Client: The target is a DH domain-containing protein: MLSSERQYVAVLKGVEETYLPLLEGPDTPSSLRGKADLLFPKWASLSSFHSQNLLPAMEGALLQSLLQQDLFSKYREEFLQYSHYIRIKPELDSPLVTQAADFFKLRLPATPPLSPLSFPHCLQAPTLRLEQYCDALEELGGLNPASDSSLSVLRHVQRHGEDLRASDLIVGCPVRTPDLKLNSQLWAEAKLK

The starting minibinder is: MSPSAIMFILLLLLELFDENPGGEFEEAAPVMRAAGPSDEEAREIFRMYQEIKRRRAERRARR

Co-folded model of the target and the binder:
């Protein structure tokens, strides 16, 4: 948990130090200009939360040996930011991500595809991190009541994000009388993710 | 020791042994010493850890 949290903070900071500054530069294509919050939703808030609150709390708990409240329940409101990340994040095959990937390839040295700092991995990192927390807490299932409470918080955050995303796809699709079938198809595709 | 403290110790132990497969309980001694459980609490935490390892082995055997 602690070592992997340090690695995750490094990914969050890495995006802020590499990809985000490039999107604010003078060479940014018009198709990407002003789109940092669509590519990397809530990134500053997630990075600040993990680096200033969650990681120091984990490190402090090791030094002081006891916590009265589990960190996932304590920081429930901060974890709810992940629901909005899930809601807004682009699909990997979307035009926005493809255009951003081409731009970053021109401005940065090649990154190995499996590297934690590769652009596709960074886009998925917050979703993968939530699942890593949930996987660890599920292994404690039935052995510890704080783990069951923490798992419930994180699964709610995931489900809420997926529900908001599915709702946006339905609302964002123009409802035309002759095209009710398309509306239903978009709703079904959003639920499958 | 609170359920939250026990949860945190278990998560640290699981991560430690995921990074060092085949590690023994004595390799957890620095974590356990820093966390400060009594001998009885440490044995209970070890039983919980062994149950998790047993569950992992059962999942592998189903494949």
């Amino acid at each position: 948990m602690l070592s992997s949290e340090r690695q995750y903070v490094a990914v969050l900071k890495g995006v802020e130090e590499t990809y985000l500054p490039l999107l604010e530069g003078p060479d940014t294509p018009s198709s990407l200009r002003g789109k940092a919050d669509l590519l990397f939703p809530k990134w500053a808030s997630l990075s600040s939360f993990h680096s200033q609150n969650l990681l120091p709390a984990m490190e402090g708990a090791l030094l002081q040996s006891l916590l009265q409240q589990d960190l996932f329940s304590k920081y429930r409101e901060e974890f709810l930011q992940y629901s909005h990340y899930i809601r807004i994040k682009p699909e990997l095959d979307s035009p926005l991500v493809t255009q951003a990937a081409d731009f970053f390839k021109l401005r940065l040295p090649a990154t190995p595809p499996l590297s934690p700092l590769s652009f596709p991995h960074c886009l998925q990192a917050p979703t993968l991190r939530l699942e890593q927390y949930c996987d660890a807490l599920e292994e404690l299932g039935g052995l510890n009541p704080a783990s069951d409470s923490s798992l419930s918080v994180l699964r709610h955050v995931q489900r809420h994000g997926e529900d908001l995303r599915a709702s946006d796809l339905i609302v964002g699709c123009p409802v035309r009388t002759p095209d009710l079938k398309l509306n239903s198809q978009l709703w079904a595709e959003a639920k499958l993710k | 020791m609170s359920p939250s403290a026990i949860m945190f110790i278990l998560l640290l132990l699981l991560e430690l042994f995921d990074e060092n497969p085949g590690g023994e309980f004595e390799e957890a001694a620095p974590v356990m010493r820093a966390a400060g459980p009594s001998d009885e609490e440490a044995r209970e935490i070890f039983r919980m850890y062994q149950e998790i390892k047993r569950r992992r082995a059962e999942r592998r055997a189903r494949r």

Consultant: All structures and effects on binding here are computed predictions, not measurements.

Client: How does I6K, in the binder's first helix, compare with the starting design in affinity?

Consultant: It is predicted to fall short. Ile6 only grazes the target's Asn144, yet with lysine the binder has no reliable placement. So slight a contact doesn't explain the loss.

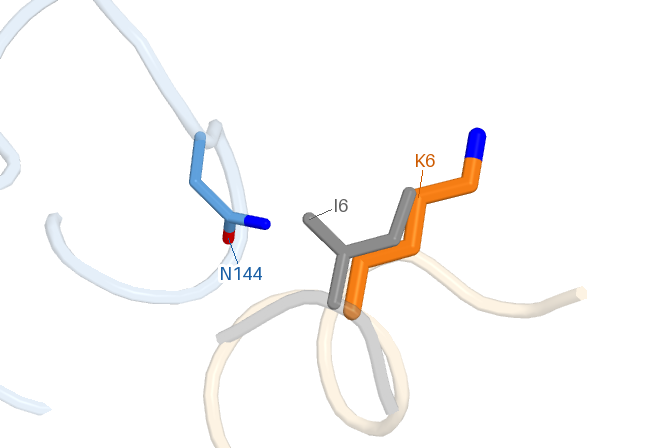
I6K beside target Asn144, with the old side chain gray, the new one orange and target residues blue. Only one of the repeated predictions is pictured each time, with dashes for its possible hydrogen bonds; the description keeps to bonds found in a majority of the models.

Client: Is E51D, in the third helix, better, worse or the same?

Consultant: Far worse, as modelled. Glu51 rests against the target's Leu143, and with aspartate the binding arrangement becomes uncertain. The charge is unchanged, so glutamate's extra reach or greater preference for helices may matter.

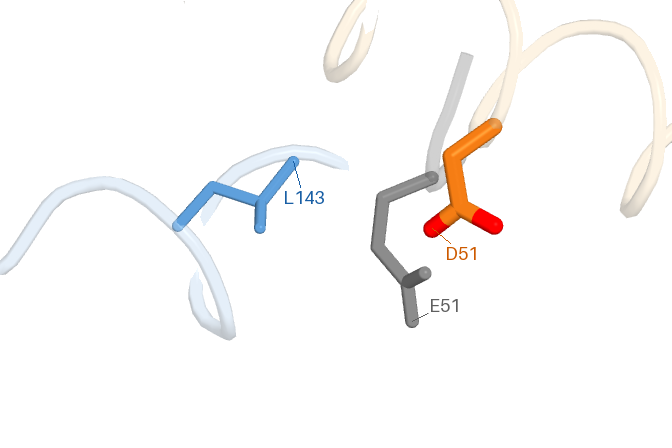
E51D beside target Leu143.

Client: Does R59E raise, lower or preserve binding?

Consultant: It sharply lowers predicted binding. Arg59, in the binder's third helix, forms a salt bridge with the target's Glu139. Glutamate probably turns that attraction into repulsion, and no convincing complex emerges.

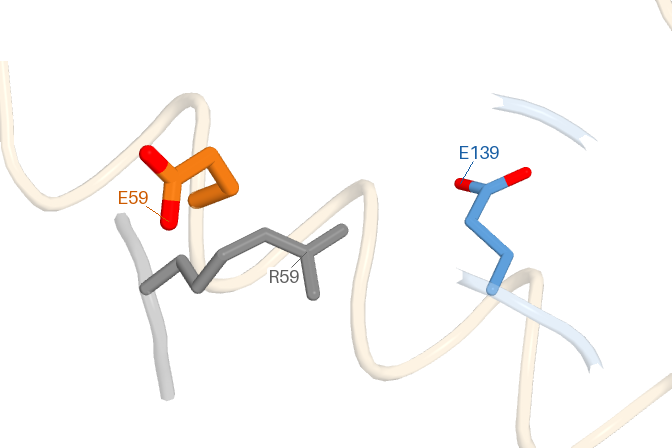
R59E beside target Glu139.

Client: Is M48F worse at binding than the starting design?

Consultant: Yes, it is predicted to be much worse. The third helix's Met48 just brushes target Leu143, and phenylalanine leaves the binder's position unresolved. A rigid ring may not fit where flexible methionine does.

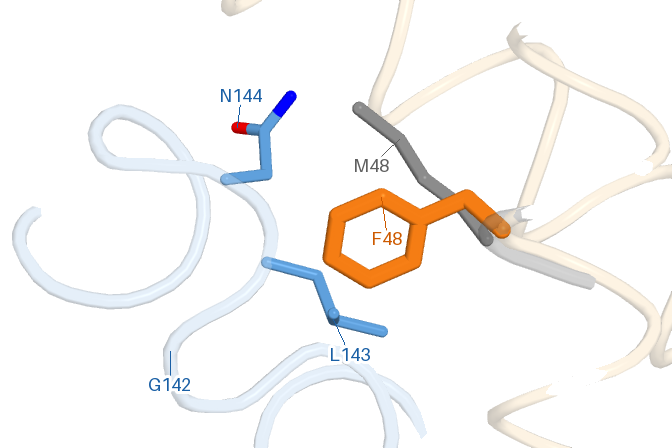
M48F overlaid on the earlier design's pose, near target Gly142, Leu143 and Asn144.

Client: How does P3E+E51A compare?

Consultant: Its expected affinity falls far short, with no dependable placement. Pro3, opening the binder's first helix, touches target Pro145 and hydrogen-bonds through its backbone to target Asn144. Alanine at binder position 51 removes most of the side chain that meets target Leu143. Either mutation, or both, could be responsible.

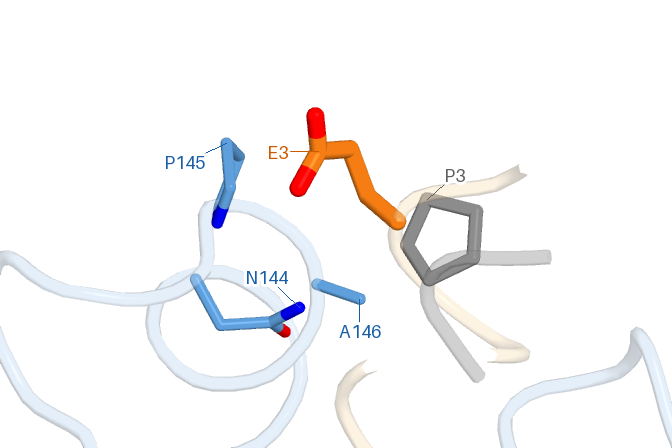
P3E near target Asn144, Pro145 and Ala146.

Client: Is L12E, in the first helix, better, worse or the same?

Consultant: Better, by prediction, so it is carried forward. Leu12 hardly reaches the target's Leu2 and Leu62. Glu12 lies against both and hydrogen-bonds to the backbone of target Met1 and Leu2. A carboxylate plausibly suits this spot, since the start of a helix offers unpaired backbone NH groups. Binder Ala35 also gains a backbone hydrogen bond with target Leu62.

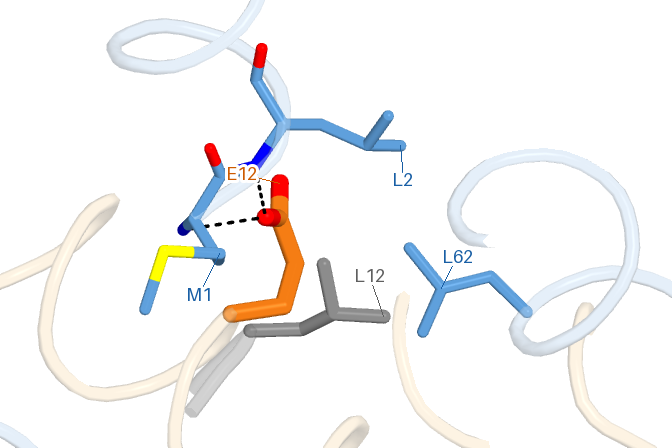
L12E with target Met1, Leu2 and Leu62.

Client: Does M7V raise, lower or preserve binding relative to the best design so far?

Consultant: It lowers computed binding. From the first helix, Met7 reaches target Asp70, Leu137, Leu140, Ala146 and Ser147. Valine picks up target Asn144 but loses Asp70 and Leu137, and binder Pro3 leaves target Pro145. The branched side chain seems too short for this pocket.

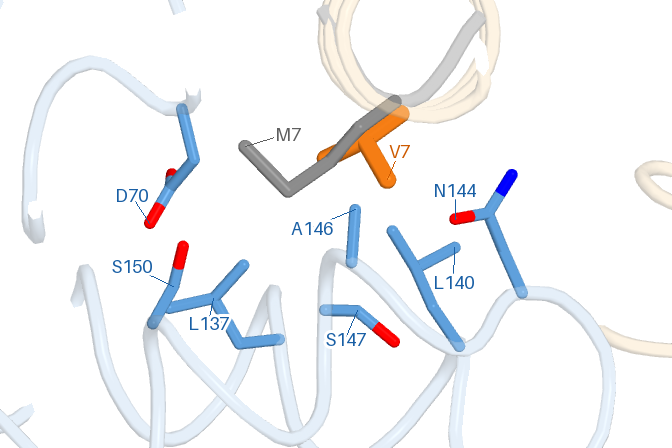
M7V among target Asp70, Leu137, Leu140, Asn144, Ala146 and Ser147.

Client: Is E15Y worse than the best design so far?

Consultant: Yes, far worse in the prediction. The first helix's Glu15 hydrogen-bonds to the target backbone from Met1 through Ser4, and to that serine's side chain. Bulky, neutral tyrosine presumably cannot reproduce this network, and the binder finds no clear position.

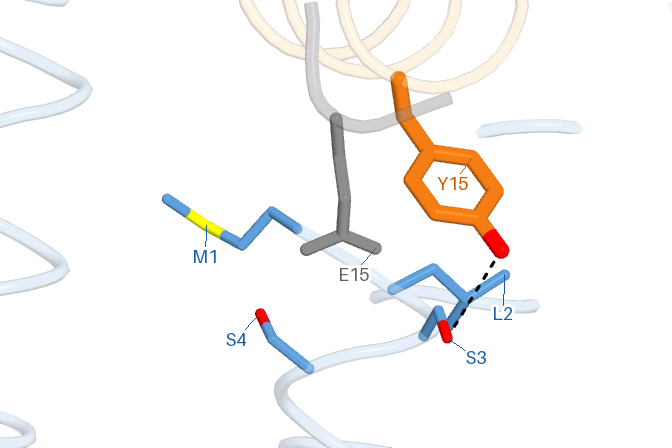
E15Y beside target Met1, Leu2, Ser3 and Ser4.

Client: How does I52F compare in affinity?

Consultant: It is modelled as much weaker. Ile52, in the third helix, nestles against target Glu139, Leu140 and Leu143. Phenylalanine is hydrophobic too, but gives no trustworthy complex, suggesting that size and shape count here.

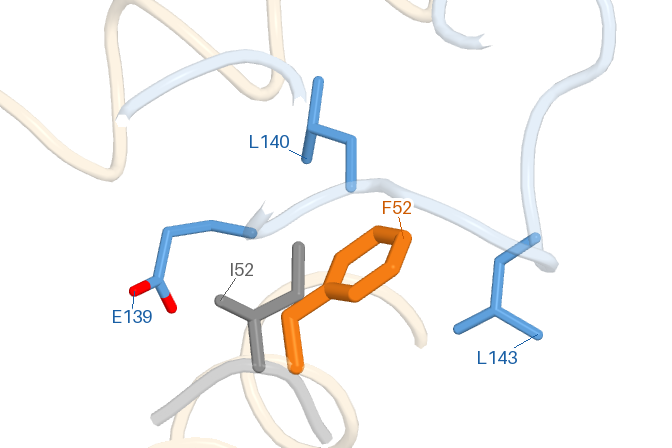
I52F against target Glu139, Leu140 and Leu143.

Client: Is P3D better, worse or the same?

Consultant: Predicted binding is better, and P3D joins L12E. Binder Asp3 keeps proline's backbone hydrogen bond to target Asn144 and its contact with target Pro145, while binder Gly36 gains a backbone hydrogen bond to target Ser65. A negative charge often stabilizes a helix's first turn, which may contribute.

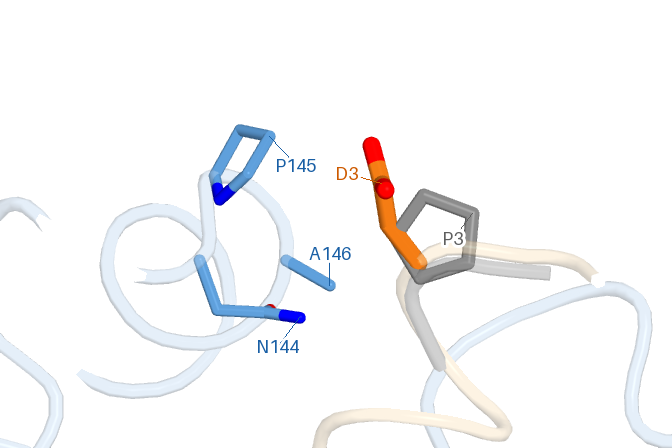
P3D near target Asn144, Pro145 and Ala146.

Client: Does D3T raise, lower or preserve binding?

Consultant: It is expected to lower it. Threonine makes the same contacts with target Asn144 and Pro145, but the bond from binder Gly36 to target Ser65 disappears. That loss or the missing charge could be the cause. Asp3 stays.

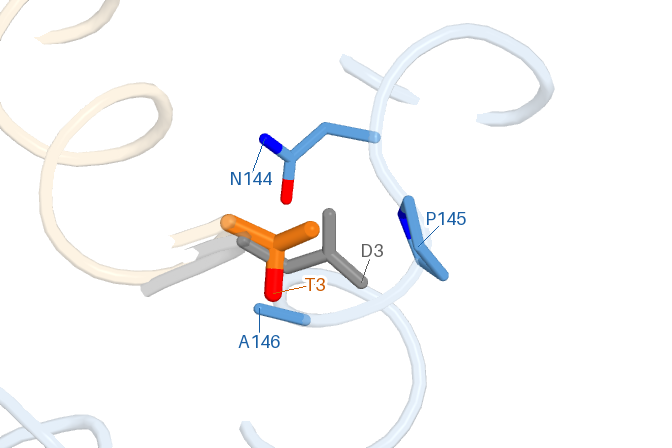
D3T near target Asn144, Pro145 and Ala146.

Client: Is F8W, in the first helix, worse at binding?

Consultant: No, the predictions are comparable. Phe8 sits against target Met1, Met58, Ala61 and Leu62. Tryptophan keeps both methionines and trades the others for target Leu71 and Phe72, while binder Ser4 and Gly36 lose contacts with target Leu67 and Ser65, respectively. This hydrophobic patch apparently accepts either ring. Phe8 is retained.

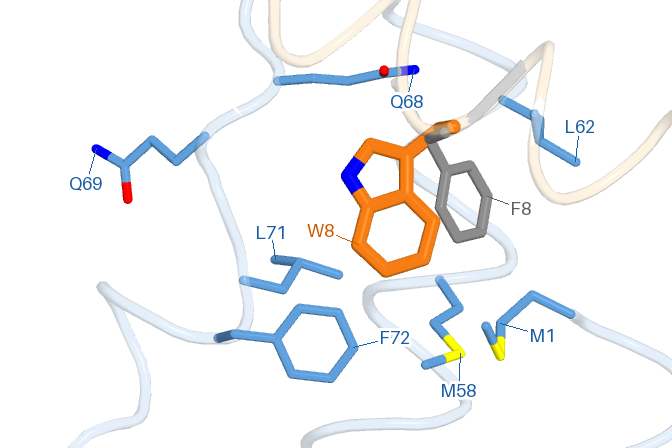
F8W among target Met1, Met58, Leu62, Leu71 and Phe72.

Client: How does S4D+E12R compare with the best design so far?

Consultant: Its computed affinity is far lower, and its placement is doubtful. The first helix's Ser4 fits against target Leu67, Gln69 and Asp70, hydrogen-bonding to Asp70's backbone. Aspartate might repel that acidic residue, while arginine cannot accept hydrogen bonds from target Met1 and Leu2 as Glu12 can. The two effects cannot be separated.

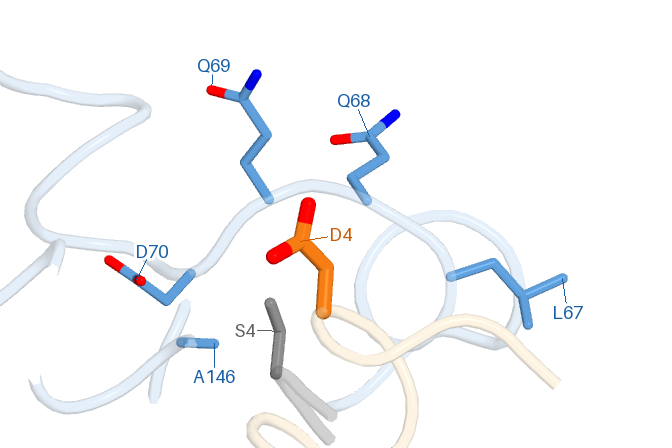
S4D near target Leu67, Gln68, Gln69 and Asp70.

Client: Is R63Q better, worse or the same?

Consultant: About the same, as predicted binding goes, and it is not adopted. Neither residue makes a lasting target contact from the binder's tail. The bond between binder Gly36 and target Ser65 drops out again, so it seems dispensable.

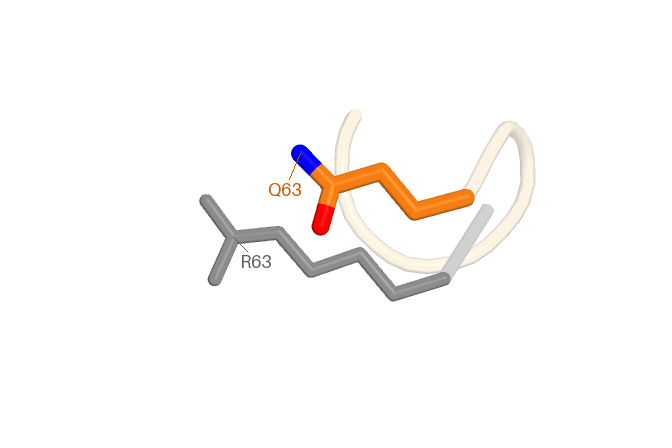
R63Q, with no target residue close enough to draw.

Client: Does A5G+A35Y raise, lower or preserve binding?

Consultant: It raises modelled binding, and both mutations are kept. In the second helix, Ala35 offers a backbone hydrogen bond to target Ser65, whereas Tyr35 settles against target Ala61 and Leu62. Binder position 5, in the first helix, only skims target Leu67 either way. Covering hydrophobic surface may outweigh the lost contacts of binder Glu12 with target Leu62 and binder Gly36 with target Ser65, but neither mutation is assessed alone.

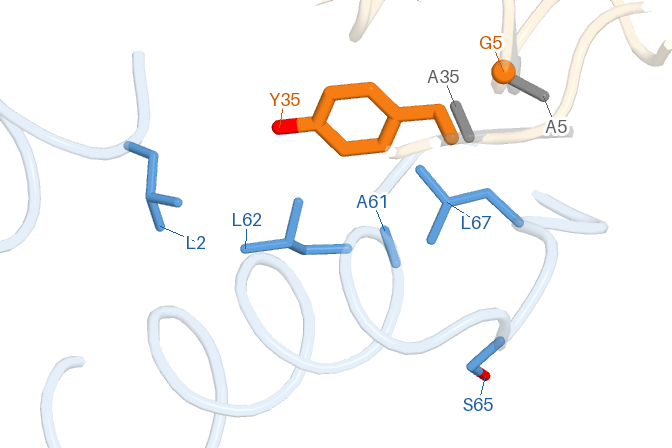
A5G+A35Y with target Leu2, Ala61, Leu62, Ser65 and Leu67.

Client: Is E15K worse than the best design so far?

Consultant: Yes, predicted binding is far worse, with no settled arrangement. Lysine cannot accept the hydrogen bonds that Glu15 makes with target Met1, Ser3 and Ser4. Together with the tyrosine result, this suggests that the start of the target's helix prefers a carboxylate.

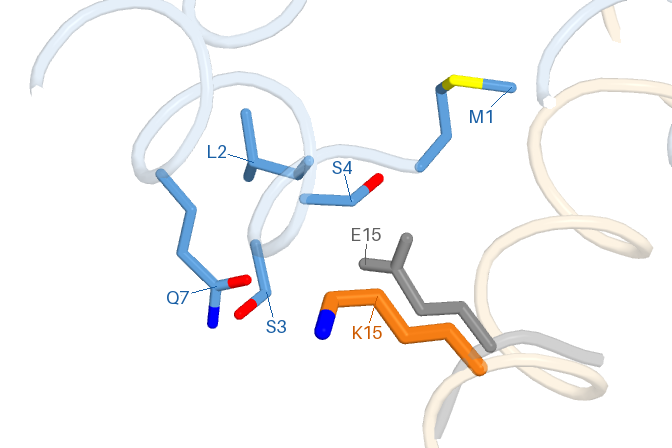
E15K overlaid on the earlier design's pose, near target Met1 through Ser4 and Gln7.

Client: How does L11Q, in the first helix, compare?

Consultant: It falls far short in expected affinity. Leu11 lies against target Met1, Ala136 and Leu140; glutamine loses Leu140 and the binder shifts. Its tip gains contacts with target Leu66 and Leu67, but its Asp3 leaves target Asn144 and Pro145, and its Ser4 leaves target Gln69. A polar amide probably suits this greasy surface poorly.

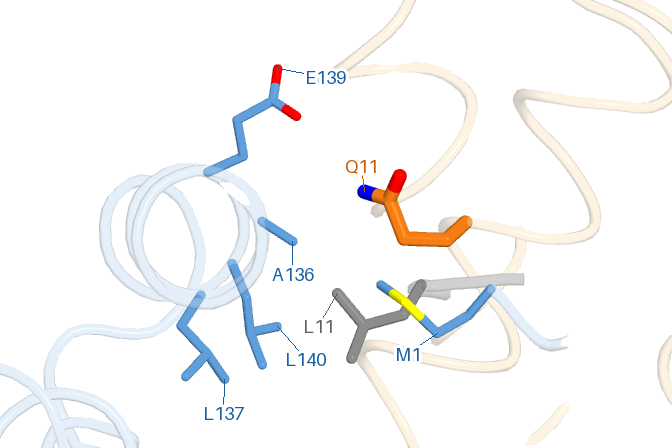
L11Q among target Met1, Ala136, Leu137, Glu139 and Leu140.

Client: Is L13V better, worse or the same?

Consultant: Better in the prediction, so it is kept. Neither leucine nor valine at this first-helix position consistently touches the target, and binder Met7 loses a contact with target Phe72. The contacts don't explain the gain.

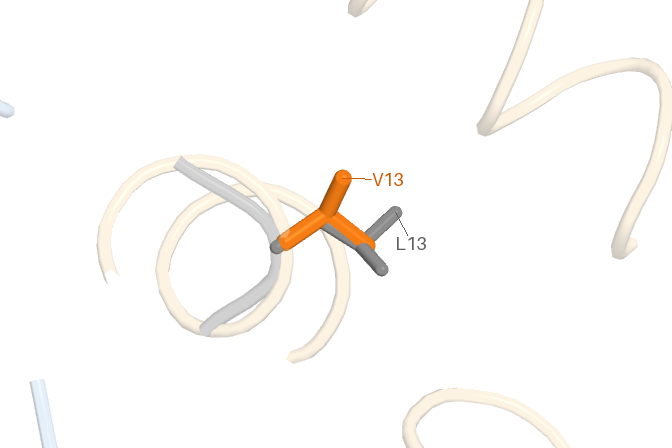
L13V, with no target residue close enough to draw.

Client: Which design is best overall?

Consultant: P3D+A5G+L12E+L13V+A35Y, which has a confidently modelled interface and is predicted to bind far better than the start. Its sequence is: MSDSGIMFILLEVLELFDENPGGEFEEAAPVMRAYGPSDEEAREIFRMYQEIKRRRAERRARR

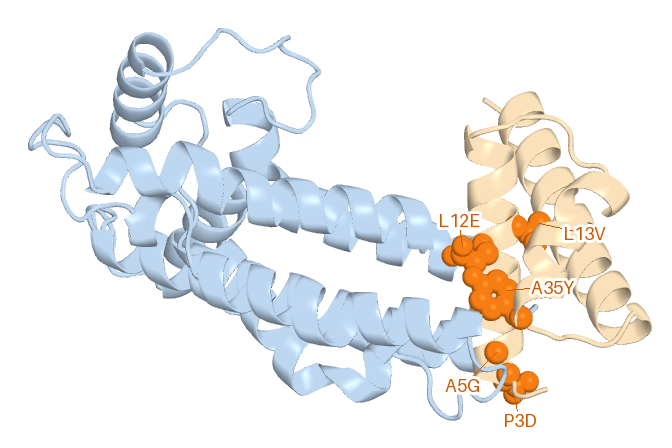
The whole final complex, with the target pale blue, the binder pale orange and side chains that differ from the start as orange spheres.

Client: What does this target want from a binder?

Consultant: The predictions favor a hydrophobic face on the first helix: long Met7 reaching target Leu137 and Leu140, an aromatic ring at position 8 against target Met1 and Met58, and nonpolar Leu11 on target Ala136 and Leu140. Beside it, they favor Glu12 and Glu15 hydrogen-bonding to the target's first residues, and aspartate at binder position 3 near target Pro145.

On the third helix, they favor keeping Glu51 and Ile52 against target Leu143, and positive charge facing target Glu139, which binder Arg56 and Arg59 both supply. The binder's Tyr35, over target Ala61 and Leu62, is supported only as a pair with Gly5, and its Val13 helps for no evident reason.

On the binder, they argue against reversing the charge at 15 or 59, putting aromatic rings at 15, 48 or 52, shortening the side chain at 7 or 51, and placing lysine at 6 or a polar residue at 11.